# Side-chain replacements in a minibinder against a Clostridium GOLD domain-containing protein

The target is a GOLD domain-containing protein from Clostridium.

Target sequence: MRGKSLIILFMGILLSLSGCSKDNNEKMNQGNTINYEAKVESKENLPTSVDLSEFNITKSEDEISGVMFMPRDTRDSWELRFEKFRGTHTMSKLKLDKEQSVKLQYSSKIESGKLVFLILDKGGNILKFVEGSKEEIVELTAPEVGEYTLKVVGDEATGGEVVVKFK

Starting binder sequence: QNGEKSEEARKVHFENLKELKEIADKFEGEAKEKALALVKQFELVLDYNPDLTLKNVKETYEYVMEKFEELAQ

This is the structural model for those sequences.
């Protein structure tokens, strides 16, 4: 794997303090306390089960090859079923305030192939991911106000079902 | 605009559904039960996918026809 793209992601995350944190302006904003080296403890490596360079995960329009592809949005959940899936599918977009936290109950199952669930920020950075068939609670605290995208990527995934709901 | 493209895909999917129902009715016994289950799954796509595309319609139709050919063996 040519990990050069990983390096770019690190640099972007590391430096983009976005206005609120680059020191120098300690003046006023309510200041979070000074967190200098907020550690990147969960810098969360990128998912490895799917080669994301083969997919346009930051593009606003999904590209989907799918058989019996049945997404469903309800008030309380976002669901997807398919017999075959390759490509990207946006499950939902969430508008969050800075420091707002959400907990998502994530459940997925596939019979074969590969599947990755992603939470992306507005710049397309991966904040969270879940690989494969899993049930887990995914918690996100929004580092900035904005829109966050819940997306799945399938690589020849078969017999699948994905359910995401607020907990 | 996008609603118009999805409406075209849904119309084609519905026409395919009618054909598949007629084919499924010609099977007998366990093969008919399996064919009707595929047709039911095919029909549910209309309820679940408001943004259905012609590509999805084609891929799904081909899948069901392949399964029907296997049932006819």
């Amino acid at each position: 794997m040519r990990g050069k793209s990983l390096i770019i992601l690190f640099m972007g995350i590391l430096l983009s303090l976005s206005g609120c944190s680059k020191d120098n302006n300690e003046k006023m904003n309510q200041g979070n306390t000074i967190n200098y080296e907020a550690k990147v403890e969960s810098k969360e490596n990128l998912p490895t089960s799917v080669d994301l360079s083969e997919f346009n995960i930051t593009k606003s329009e999904d590209e989907i090859s799918g058989v019996m592809f049945m997404p469903r949005d309800t008030r309380d959940s976002w669901e997807l079923r398919f017999e075959k899936f390759r490509g990207t599918h946006t499950m939902s977009k969430l508008k969050l305030d800075k420091e707002q936290s959400v907990k998502l109950q994530y459940s997925s199952k596939i019979e074969s192939g590969k599947l990755v669930f992603l939470i992306l920020d507005k710049g397309g950075n991966i904040l969270k991911f879940v690989e494969g068939s899993k049930e887990e609670i995914v918690e996100l605290t929004a580092p900035e106000v904005g829109e966050y995208t819940l997306k799945v990527v399938g690589d020849e995934a078969t017999g699948g079902e994905v359910v995401v709901k607020f907990k | 605009q996008n609603g118009e493209k999805s409406e075209e895909a849904r119309k084609v999917h519905f026409e395919n559904l009618k054909e598949l129902k007629e084919i499924a009715d010609k099977f007998e016994g366990e093969a008919k039960e399996k064919a009707l289950a595929l047709v039911k799954q095919f029909e549910l796509v209309l309820d679940y996918n408001p943004d259905l595309t012609l590509k999805n319609v084609k891929e799904t139709y081909e899948y069901v026809m392949e399964k029907f050919e296997e049932l006819a063996q």

All structures here, and all gains or losses in binding, are computed rather than measured.

1. Swapping in Q41R is predicted to leave binding about level with the reference, meaning the best design so far, here the starting binder. Gln41, on binder helix 2, lies against the target's Met68 and Glu83 and hydrogen-bonds to the latter. Arginine keeps that packing and forms a salt bridge with Glu83 as the binder shifts. Either polar side chain seems to suit this carboxylate, with no clear reward for charge. Gln41 stays.

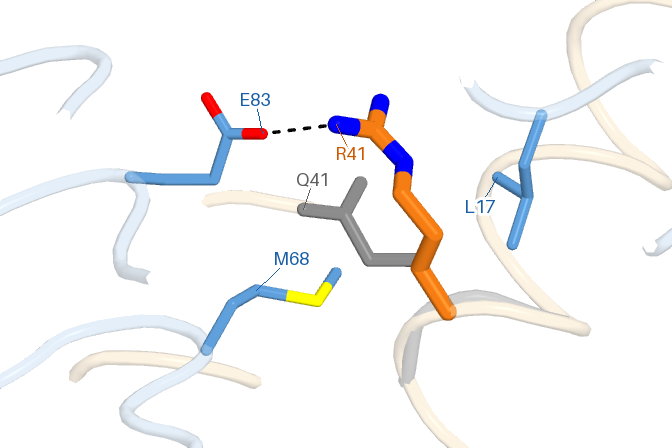
Q41R beside target Leu17, Met68 and Glu83, with the old side chain gray, the new one orange and the target's residues blue. The close-ups each come from a single predicted structure, whose polar contacts are dashed; the text goes by what most predictions agree on, which may be fewer bonds.

2. With T60L in place, the target is expected to be engaged far less well than by the reference. Thr60, on binder helix 3, rests against target Met68 and hydrogen-bonds to its backbone. With leucine, no reliable bound arrangement emerges. Leucine is larger and has no hydroxyl, so the likely trouble is a lost hydrogen bond, crowding, or both. Thr60 is kept.

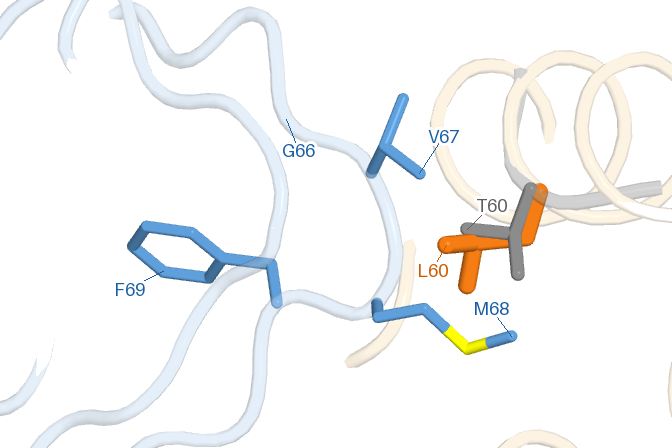
T60L laid onto the earlier pose, near target Gly66, Val67, Met68 and Phe69.

3. The D25S/Y63W candidate's predicted affinity rises above that of the reference. On binder helix 3, Tyr63 touches the target's Val67, Glu83 and Lys84. Tryptophan keeps these neighbours and also reaches Met68 in an adjusted pose. Binder position 25, on helix 1, has no lasting contact as either residue. The broader indole ring plausibly helps by covering more nonpolar surface, though the paired replacements cannot be credited separately. Both enter the new reference.

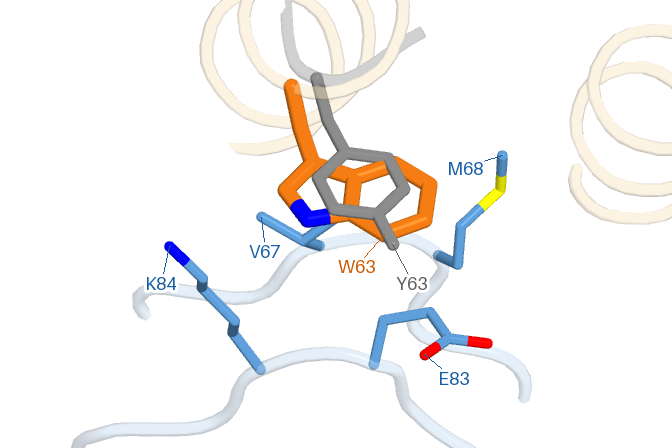
Y63W among target Val67, Met68, Glu83 and Lys84.

4. The D51N change seems to do little to computed binding. Position 51 lies in a binder loop, and neither aspartate nor asparagine holds a stable contact with the target. The binder moves, but this negative charge appears to matter little. The reference keeps Asp51.

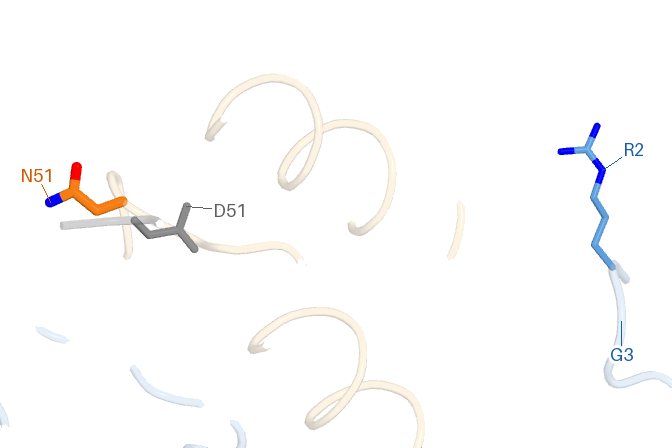
D51N with target Arg2 and Gly3.

5. As a variant of the reference, E28S is predicted to be about equally effective. This replacement also removes a negative charge from a binder loop, and again the pose changes. Neither glutamate nor serine engages the target, which fits the level result. Glu28 remains.

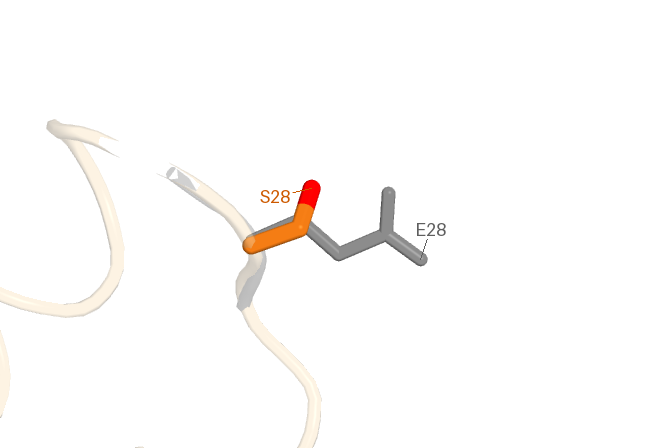
E28S, with no target residue near enough to draw.

6. Swapping in Q41M/W63Y is predicted to give a far weaker binder. The binder's Met41 lies against target Met68 and Met70 but gives up the hydrogen bond that glutamine makes to Glu83. The binder's Tyr63 forms its own hydrogen bond to Glu83 and still touches Val67, yet lacks tryptophan's contacts with Met68 and Lys84. In the shifted pose, the new interactions apparently fail to repay the lost ones. The blame cannot be divided between the replacements, and neither is retained.

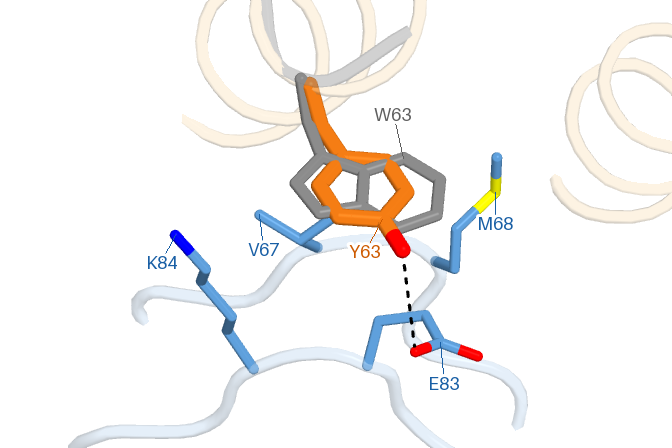
W63Y beside target Val67, Met68, Glu83 and Lys84.

7. With V45L/Y48N in place, modelled engagement of the target is much worse than for the reference. Both positions lie on binder helix 2. Leucine touches target Met68 and Met70, as valine does. Tyr48 lies against target Met70 and Arg72, whereas asparagine keeps the Met70 contact and hydrogen-bonds to Arg72. The binder also moves, breaking its Gln41 bond to target Glu83 and its Trp63 contact with target Lys84. Extra bulk at 45, a missing ring at 48, or both may unseat the helix. The reference is unchanged.

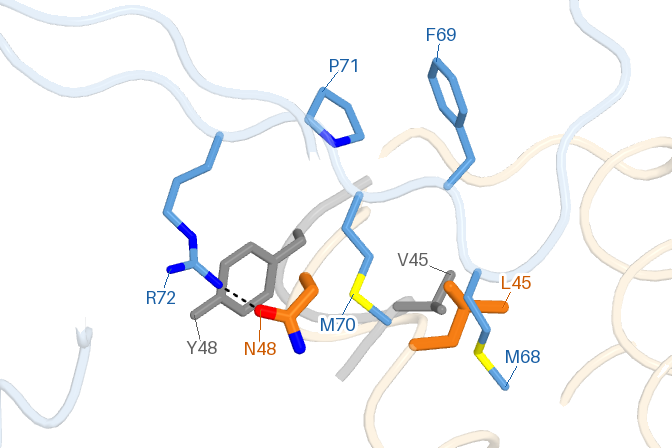
V45L/Y48N with target Met68, Phe69, Met70, Pro71 and Arg72.

8. The F42L/V64A candidate's computed affinity sinks far below that of the reference. On binder helix 2, leucine still meets target Met68, as Phe42 does. On helix 3, Val64 only grazes that methionine, and alanine loses steady contact. As the pose changes, binder Gln41 parts from target Met68 and loses its bond to Glu83, while binder Trp63 leaves Lys84. Shrinking two hydrophobic side chains may remove support around Met68 or between the helices, although their separate effects are unknown. Both replacements are dropped.

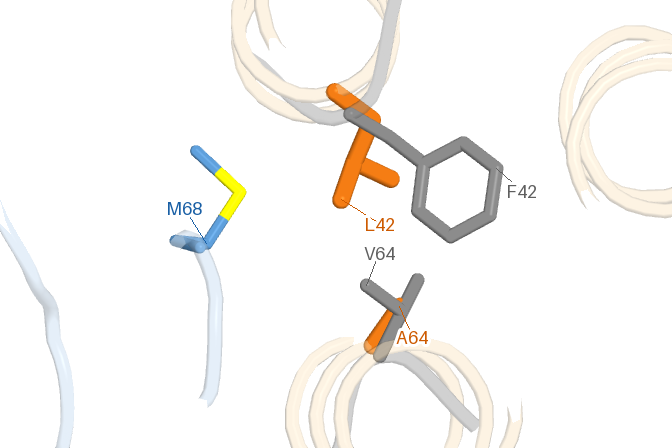
F42L/V64A around target Met68.

9. The P50K change is predicted to help. Neither proline nor lysine at this binder loop position makes a persistent target contact, but the binder settles differently and its Tyr48 now touches target Pro71. Proline restricts the backbone, so replacing it may let the loop relax. The contacts themselves offer no direct explanation. Lys50 joins the reference.

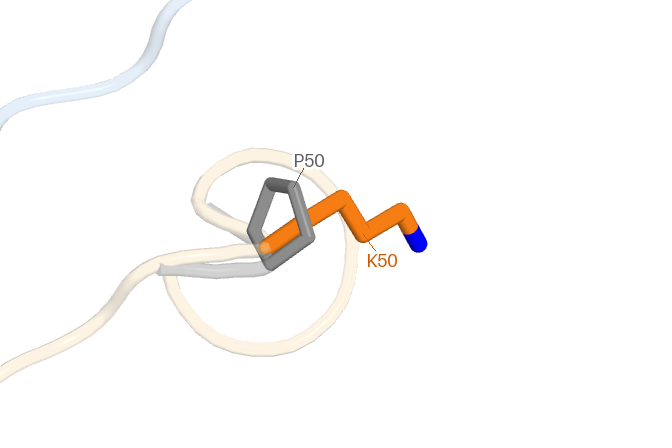
P50K, with no target residue within drawing distance.

10. As a variant of the reference, E59L/T60N is expected to be a weaker binder. On binder helix 3, Glu59 lies against target Ser65 and hydrogen-bonds to it and to the Gly66 backbone. Leucine cannot make those bonds and here merely brushes Ser65, Gly66 and Val67. Binder Asn60 preserves threonine's packing and backbone hydrogen bond at target Met68. The pose moves, and binder Tyr48 loses target Pro71. This candidate alone cannot show which replacement is costly, and it is set aside.

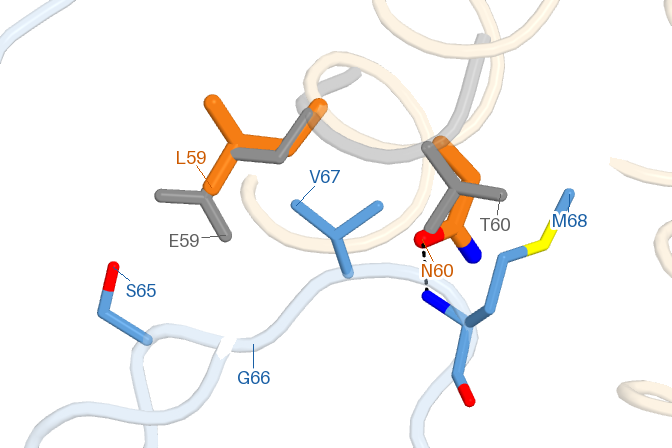
E59L/T60N along target Ser65, Gly66, Val67 and Met68.

11. Swapping in E59L alone is predicted to give a stronger binder. Leucine gives up glutamate's hydrogen bonds but stays against target Ser65. In the new pose, binder Asn56 meets target Gly66 and hydrogen-bonds to its backbone, although binder Tyr48 again loses Pro71. Leucine may avoid the cost of partly burying a charge while Asn56 takes over the backbone bond. The comparison also points to T60N as the liability in the previous candidate, despite its preserved contacts. Leu59 is carried forward.

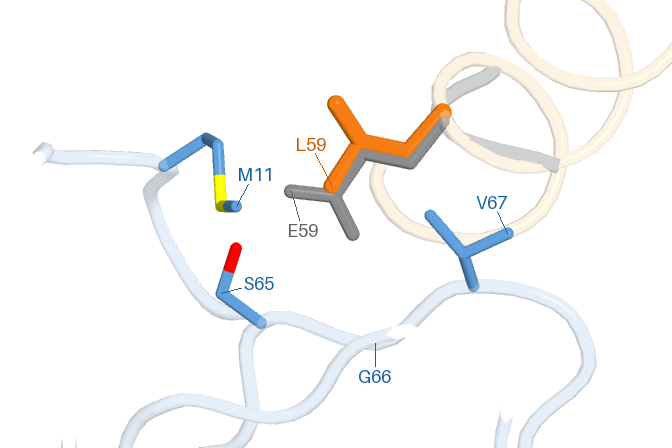
E59L with target Met11, Ser65, Gly66 and Val67.

12. With N49I in place, predicted binding is worse than for the reference. Asn49, in the binder loop after helix 2, hydrogen-bonds to the backbone of target Phe69 and rests against Pro71. Isoleucine has no polar group and keeps neither interaction. Binder Tyr48 regains target Pro71 as the pose changes, but that apparently cannot make up for the lost anchor. Asn49 stays.

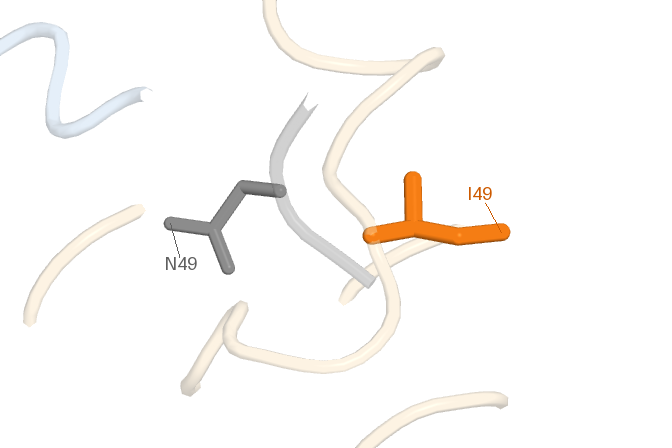
N49I, with no target residue close enough to show.

13. The W63I candidate's expected affinity falls far below that of the reference. Binder Trp63 spans the target's Val67, Met68, Glu83 and Lys84, and with isoleucine the binder cannot be placed with confidence. A short, branched side chain probably cannot bridge these strand residues as tryptophan does, or as tyrosine does in part. Hydrophobicity alone seems insufficient, and Trp63 is retained.

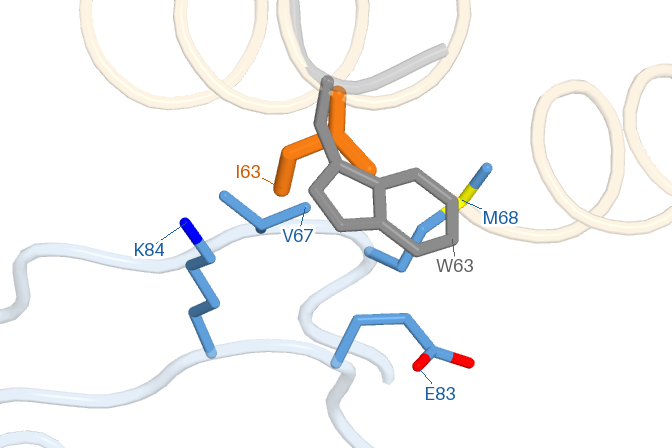
W63I laid onto the earlier pose, beside target Val67, Met68, Glu83 and Lys84.

14. The L59W change seems to hurt modelled binding badly. Tryptophan touches target Ser65, just as leucine does, and gains no further partner. Meanwhile the binder moves and its Gln41 loses the hydrogen bond to target Glu83. The ring is probably too bulky for a site that accepts glutamate and favors leucine, so it disturbs the fit elsewhere. Leu59 remains.

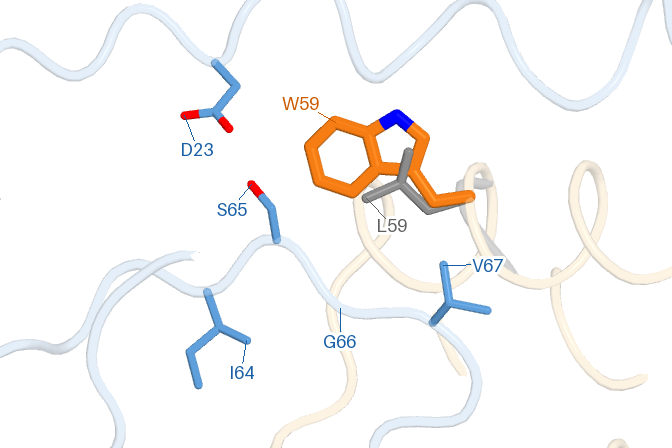
L59W with target Asp23, Ile64, Ser65, Gly66 and Val67.

15. As a variant of the reference, N49Q is computed to be a weaker binder. Glutamine offers the same amide as binder Asn49 on a chain one carbon longer. In the altered pose it only skims target Phe69, without the backbone hydrogen bond or the Pro71 contact. Together with the isoleucine result, this suggests that the position needs both a polar group and a short reach. Asn49 is kept.

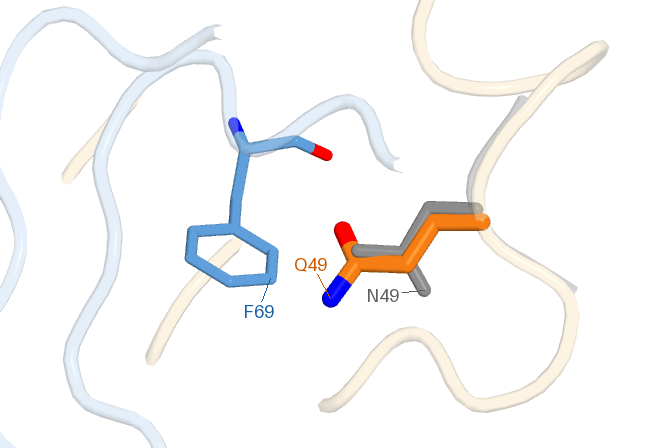
N49Q next to target Phe69.

16. Swapping in Q41Y is predicted to leave the binder much weaker. Binder Gln41 touches target Met68 and hydrogen-bonds to Glu83, whereas the tyrosine candidate yields no dependable complex to inspect. Glutamine and arginine both carry a hydrogen-bond donor on a flexible chain. Tyrosine's donor sits on a rigid ring, which may not fit beside Met68. The reference keeps Gln41.

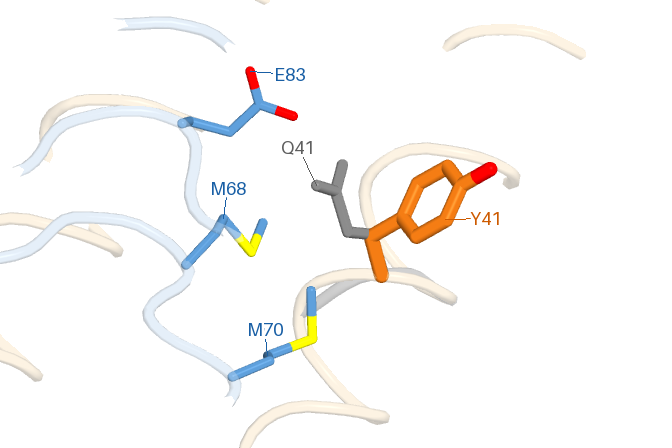
Q41Y laid onto the earlier pose, near target Met68, Met70 and Glu83.

17. With T53F in place, the target is expected to be engaged less well than by the reference. Thr53, in a binder loop, has no regular partner on the target, while phenylalanine reaches target Ile64 in a shifted pose. The added contact does not explain the decline, though the large ring might strain the loop. The replacement is not adopted.

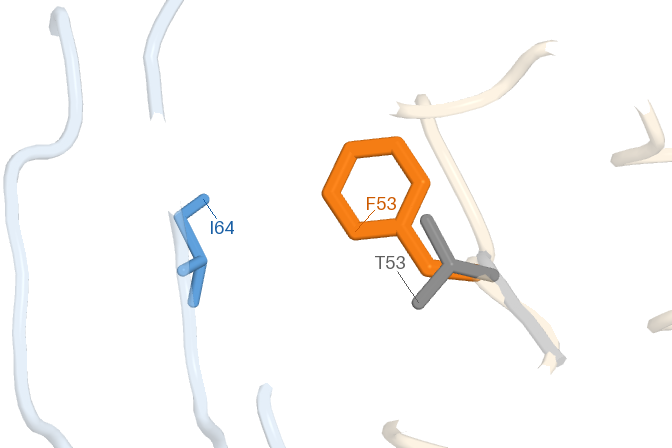
T53F beside target Ile64.

The best design overall is candidate 11, which carries D25S/P50K/E59L/Y63W. It is predicted to bind far better than the starting binder, and its interface is modelled with confidence.

Final binder sequence: QNGEKSEEARKVHFENLKELKEIASKFEGEAKEKALALVKQFELVLDYNKDLTLKNVKLTYEWVMEKFEELAQ

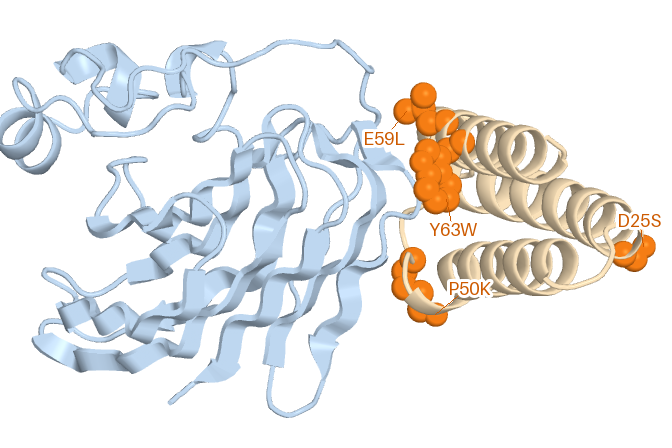
The whole final complex, with the target pale blue, the binder pale orange and the side chains that differ from the start as orange spheres.

The predictions favor a binder that covers the target's Met68 and Met70 with hydrophobic side chains. On binder helix 2, Phe42 and Val45 meet Met68, while Val45 and Tyr48 meet Met70 and the tyrosine extends to target Arg72. Paired replacements involving these positions fare very poorly, although no single residue's role is isolated. At binder position 63, a broad aromatic ring is favored, with tryptophan spanning target Val67, Met68, Glu83 and Lys84.

Around this patch, the predictions favor polar side chains of particular size: a flexible donor, glutamine or arginine, at binder position 41 for target Glu83, asparagine at 49 for the target's Phe69 backbone, and threonine at 60 for its Met68 backbone. Beside target Ser65, which binder Lys55 also touches, a medium-sized leucine does best at 59, with binder Asn56 bonding to the backbone of target Ile64 and Gly66. Lysine is preferred to proline at binder position 50, probably for an indirect reason.

The predictions argue against bulky rings at binder positions 41, 53 and 59, against losing the ring at 63, and against longer or nonpolar side chains at 49 and 60. Removing the loop charges at 28 or 51 brings no expected gain.